# Minibinder variants against shikimate kinase

A phenylalanine set among glutamates marks this site on shikimate kinase from Alphaproteobacteria, the target of a 94-residue minibinder. Every structure here is predicted, and every binding outcome is inferred from those models without any measurement.

Target sequence: MYELKKPVALVGMMGSGKSAVGKAVSSALSVPFNDADDEIEHAARLSIPEIFERHGEKFFRDKENQVVTRLLKGPPSILATGGGAFINKNIRSSIKNYGVSIWLNADFETLWNRVKHKKSRPLLRTKNPKETLTNIYKDRLDTYSKAEITINSHEKSSLDEMADLVIKSLLSRNYIIERI

Starting binder: MSFYSPFTGPSGIKVLYAAFIGYLAKTLGYADFYDDDEDFFSSLGGLSSEERERALEVYRDPEFRKRMKKMAKKYSRLRLKELHFLLLDRLQNR

Predicted starting complex, target first:
Amino acid sequence: MYELKKPVALVGMMGSGKSAVGKAVSSALSVPFNDADDEIEHAARLSIPEIFERHGEKFFRDKENQVVTRLLKGPPSILATGGGAFINKNIRSSIKNYGVSIWLNADFETLWNRVKHKKSRPLLRTKNPKETLTNIYKDRLDTYSKAEITINSHEKSSLDEMADLVIKSLLSRNYIIERI
Amino acid sequence: MSFYSPFTGPSGIKVLYAAFIGYLAKTLGYADFYDDDEDFFSSLGGLSSEERERALEVYRDPEFRKRMKKMAKKYSRLRLKELHFLLLDRLQNR
């Protein structure tokens, strides 16, 4: 049995497995799993597309900051952050103050392989979709590296292996305590 | 104006995500690699056949297009690109 001391925020690119790994870790630790974007939509009573269309990006980012900070101040949980959340320095500060950030870092080739042949079609709809993903990846690397913990995944990494690495890292830093 | 009514609940939210994604893809030139709108919408993961049909219906609605055109004028191309990828990422994780 594990006791989680602080909320854990998972950050990373699309295809990094934030939700799937987050749910696996939540199950293993018997703590809640929260999706930040779901909570934003619930708080605003609007879908994210409607928020952008009606109120604009600034309103979305302000609501995102409020919701993420609220979740970080609450009971320990696993939080999957939405795209772009970790780019906001106020959110990074909130995670530093109240929780711990974990970057699920898949190398670029791993991210590309996960998205290019997915049955759900690639997320990127450009003339050169690999180049588009490369540019997003490079733009975000410096910011994601500010996370307190980095968990590297490779092409053959399984969901269970990633979840175990997250738990091991939390144990080694005393963010969880194993109870007898 | 009333495009919110059909989107109560999880299925309706997915339909809105897909319609917005489609409009942004068209605006950004990402849809140029597809034969037509139906081909494009069939490429989006996470949707049932019924949800795809509904998303295409919303996407083709003149009032939806008018509101999206008005919205799109308020943002730079970079911000529209970022919104497009945010919505894609979220649709794939739902």

That phenylalanine, target F52, meets L83 and L86 of the binder's helix 5, whose R90 reaches an acidic patch of target D35, D37, D38 and E41. Binder helix 1 covers target P49 and E50, and an aromatic binder loop rests against target R125. Each step is made on, and compared with, the current lead, meaning the best design so far.

Step 1. D35→K, in a binder loop, scores below the starting design. The aspartate has no steady target contact, yet the variant cannot be placed reliably on the target. The contacts do not explain the loss.

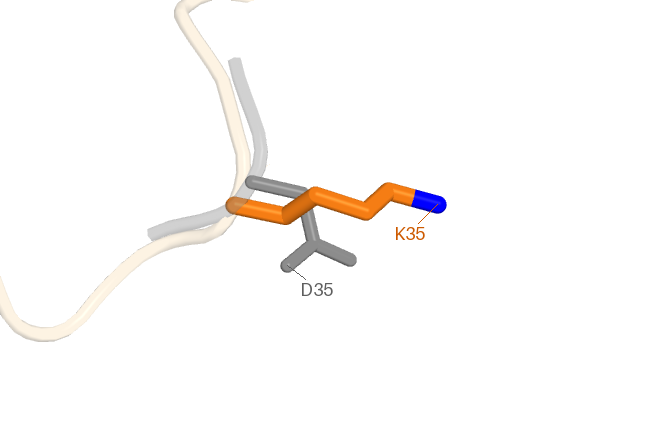
Binder D35→K laid onto the earlier pose, with the old side chain gray and the new one orange; target residues, blue in close-ups, are too distant to appear. Dashes in these pictures mark polar contacts in a single prediction; only those that persist from model to model count as bonds in the text.

Step 2. R94→Y, at the binder's C-terminus, is computed to be unfavorable. The arginine forms salt bridges with target D38 and E41, and the variant's binding position is uncertain. A neutral ring probably cannot replace a positive charge beside these carboxylates.

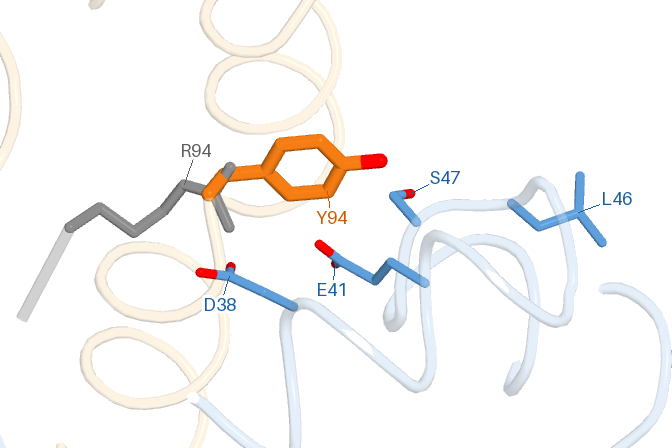
R94→Y laid onto the earlier pose, with target D38, E41, L46 and S47.

Step 3. Y4→W with R67→K is a predicted loss. Binder loop residue Y4 lies against target E50, while R67 in helix 4 both packs and pairs its charge with target E53. Although both mutations are conservative, no dependable complex emerges, and their effects cannot be separated.

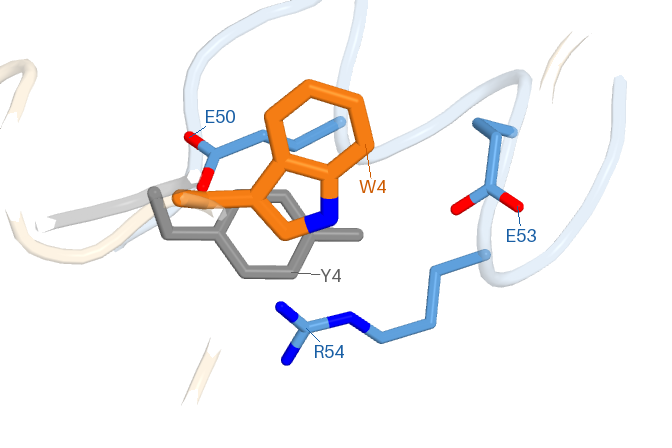
Y4→W with target E50, E53 and R54.

Step 4. L44→F with R77→K is favored by the calculation and becomes the current lead. Binder loop residue L44 only grazes target S120 and R125, whereas phenylalanine rests on target P122. Position 77 in helix 5 has no steady contact either way. Aromatic rings pack well on proline, a plausible source of the gain, though neither mutation is tested alone.

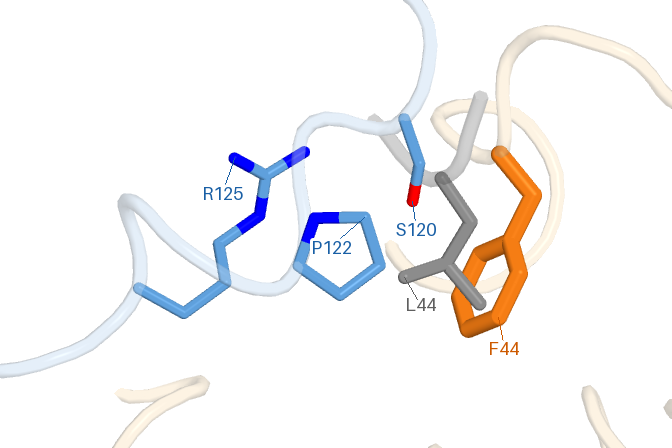
L44→F with target S120, P122 and R125.

Step 5. L16→Y with R67→H is expected to reduce affinity. In the current lead, L16 of helix 1 touches target E50 and R67 pairs with target E53; the variant has no trustworthy placement. A shorter, mostly neutral histidine may lose the salt bridge, but the bulkier tyrosine could also be responsible.

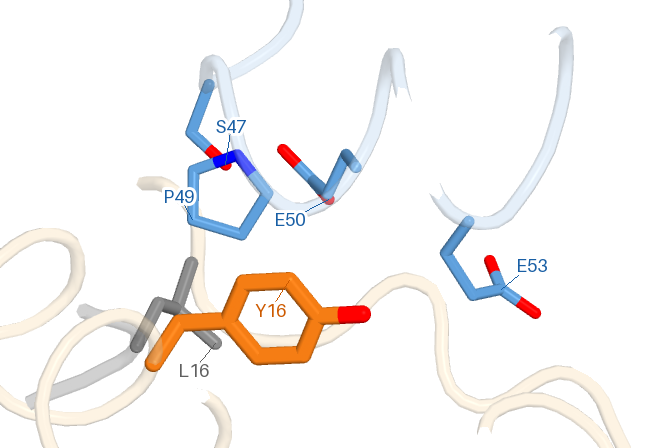
L16→Y with target S47, P49, E50 and E53.

Step 6. F33→G with D35→K scores above the current lead, and both binder loop mutations are kept. F33 leans on target R125, whereas G33 makes a backbone hydrogen bond to it, perhaps helped by glycine's flexibility. K35 makes no steady contact and is unfavorable alone in step 1, which points toward the glycine without proving its role.

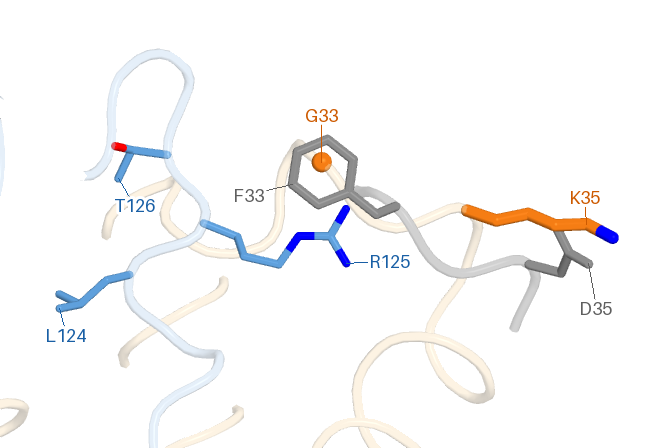
F33→G and D35→K with target L124, R125 and T126.

Step 7. F20→L, in helix 1, is a large predicted loss. The phenylalanine spans target P49 and E53, but leucine reaches only P49, and binder Y17 loses its hydrogen bond to target E41. Binder L16 picks up contacts with P49 and E53, apparently a poor substitute for the broad ring.

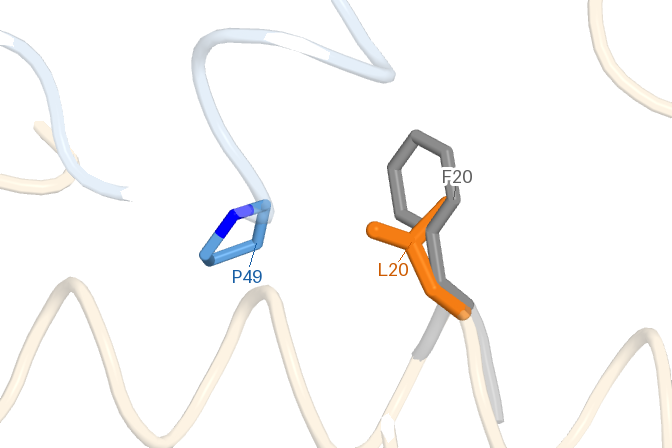
F20→L beside target P49, with the old binder laid onto the new pose.

Step 8. L86→K, in helix 5, is expected to enhance affinity and is carried forward. In the current lead, leucine only brushes target D37, I48 and F52. Lysine forms a salt bridge with D37 and packs against target I48 and F60. It likely suits this mixed surface because its hydrocarbon stem covers the nonpolar residues while its amine reaches the acid.

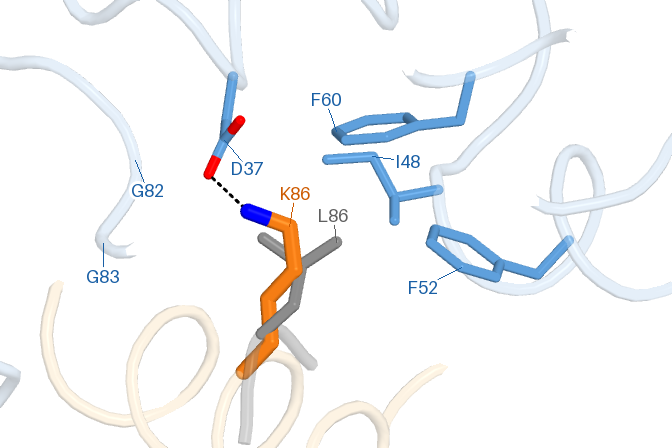
L86→K with target D37, I48, F52 and F60.

Step 9. G46→L scores level with the current lead and is not kept. The binder loop gains a contact with target K119 where glycine has none, while binder F85 loses target I136. These and other rearrangements may cancel out.

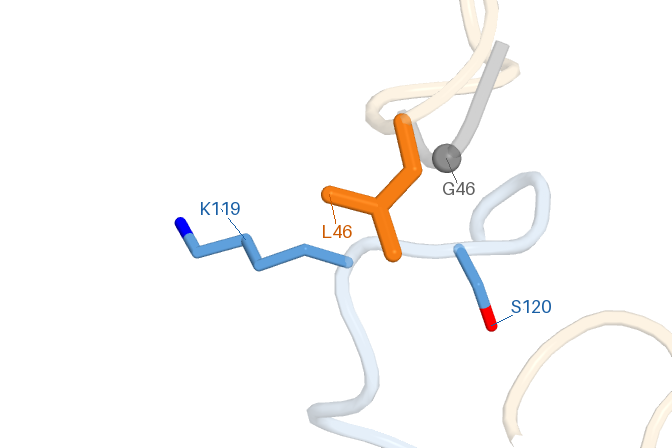
G46→L with target K119 and S120.

Step 10. F3→R with R79→H is disfavored by the calculation. Binder loop position 3 has no lasting target contact in either form. R79 in helix 5 forms a salt bridge with target E57, which histidine scarcely reaches. Losing that pair is the likelier cause, though it is not isolated.

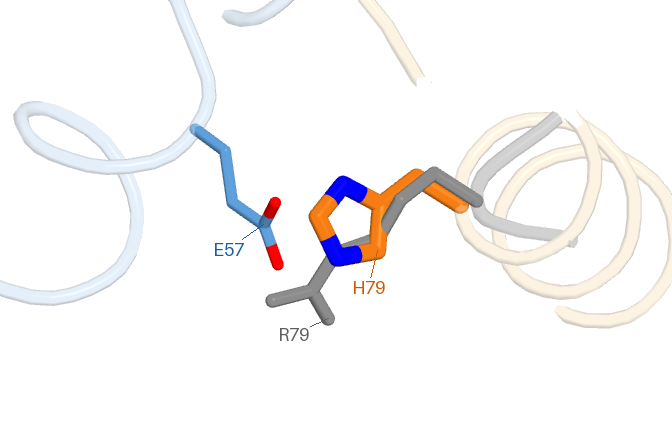
R79→H with target E57.

Step 11. R67→Y with E82→M scores far below the current lead. Binder R67 pairs with target E53, and E82 in helix 5 lies on target I136, near the like charge of D139. Methionine might ease that repulsion, but tyrosine cannot form the salt bridge. With no reliable model of this complex, the cause stays open.

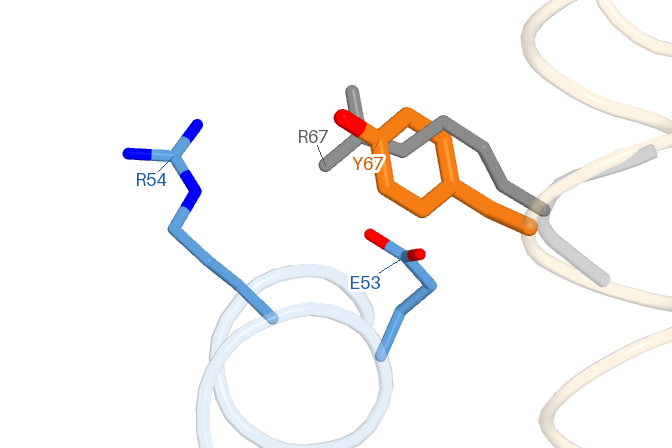
R67→Y laid onto the earlier pose, with target E53 and R54.

Step 12. G45→S with K81→A is a predicted gain and gives the next lead. Binder loop position 45 loses a faint contact with target S120, and position 81 in helix 5 nearly lets go of target T132. The binder shifts: its Y30 meets target P129, G33 bonds backbone to backbone with target R121, and Y34 moves from target R125 to H117, while F44 leaves target P122. The benefit seems to come from this reseating, which cannot be assigned to either mutation.

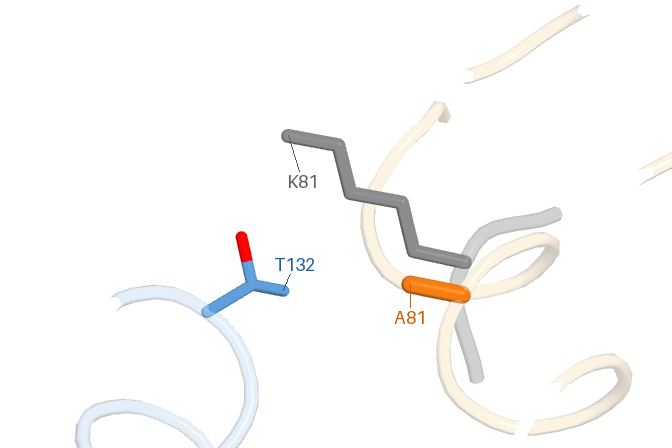
K81→A with target T132.

Step 13. Y30→F with F85→N is computed to be unfavorable. Binder loop residue Y30 touches target P129 and hydrogen-bonds to T132; phenylalanine lacks the hydroxyl and lies against target L123, T126 and T132 in a shifted pose. F85 in helix 5 contacts target M14, V115, P129, L133 and I136, of which asparagine retains only M14. Vacating that hydrophobic cluster probably matters, as may the missing hydrogen bond.

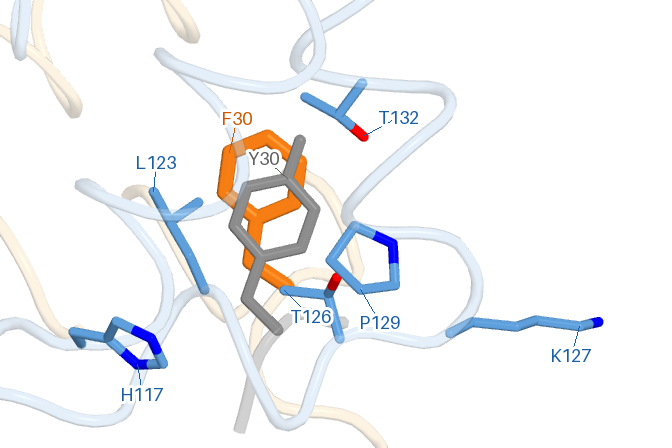
Y30→F with target L123, T126, P129 and T132.

Step 14. Y17→N with Y30→I scores below the current lead. Y17 in helix 1 hydrogen-bonds to target E41 and covers P49, both of which asparagine hardly reaches. Binder I30 keeps target P129 but cannot bond to T132. Each tyrosine supplies packing plus a polar contact, so either loss could account for the result.

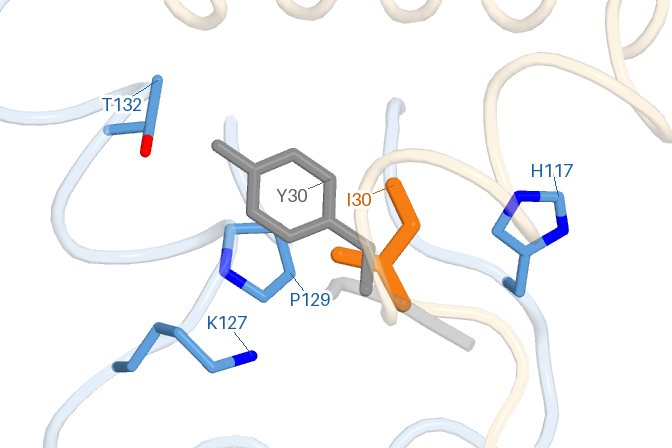
Y30→I with target H117, K127, P129 and T132.

Step 15. L78→Q, in helix 5, is computed to be about neutral, and the current lead stands. Leucine sits against target I136, while glutamine just skims target D139. The contact may be dispensable because binder E82 and F85 also cover I136.

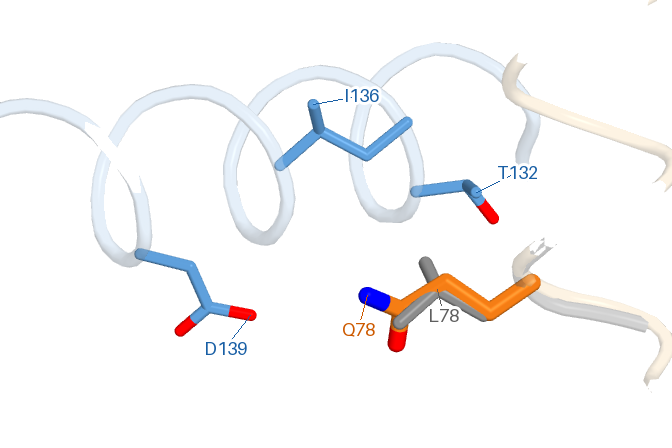
L78→Q with target T132, I136 and D139.

Step 16. I21→N with F40→S is expected to reduce affinity. I21 in helix 1 lightly touches target H117 and F40 in helix 2 packs against it; neither polar replacement holds a contact. Binder Y34 also loses H117, and G33 its bond to target R121, suggesting that one or both nonpolar residues help seat the binder loop.

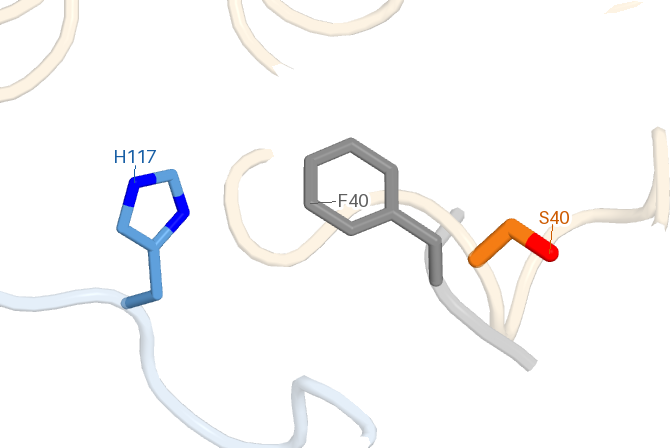
F40→S with target H117.

The best design overall comes from step 12 and carries F33→G, D35→K, L44→F, G45→S, R77→K, K81→A and L86→K. It scores far above the start, and its interface is predicted with confidence.

Final binder: MSFYSPFTGPSGIKVLYAAFIGYLAKTLGYADGYKDDEDFFSSFSGLSSEERERALEVYRDPEFRKRMKKMAKKYSKLRLAELHFKLLDRLQNR

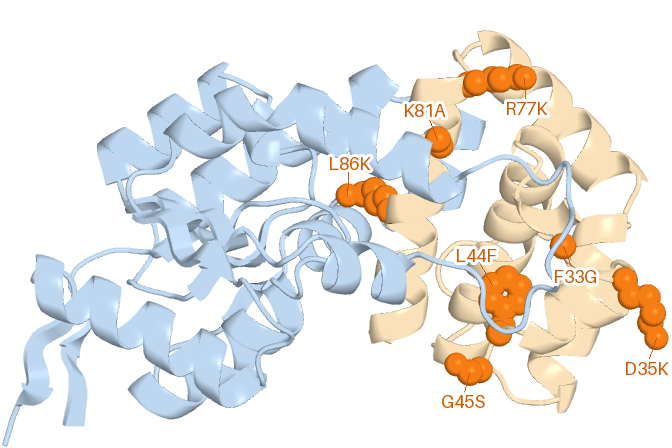
The final complex, with the target pale blue, the binder pale orange and side chains that differ from the start as orange spheres.

The predictions favor long, positive side chains facing the target's acids: binder K86 at D37, R90 across the acidic patch, R94 at E41, R79 at E57 and R67 at E53. Single mutations support K86 and R94, paired mutations are consistent with roles for R67 and R79, and the case for R90 rests on contacts alone.

They also favor aromatic rings on the surrounding surfaces: binder F20 and Y17 over target P49, F85 in the cluster around target M14 and I136, and Y34 and F40 at target H117. F20 has the clearest support. Tyrosines at binder positions 17 and 30 add hydrogen bonds, and small residues at 33 and 81 accompany the preferred fit. The models argue against shrinking the rings at 17, 20, 30, 40 or 85, or replacing the acid-facing arginines, while nonpolar contacts at binder positions 46 and 78 make little computed difference.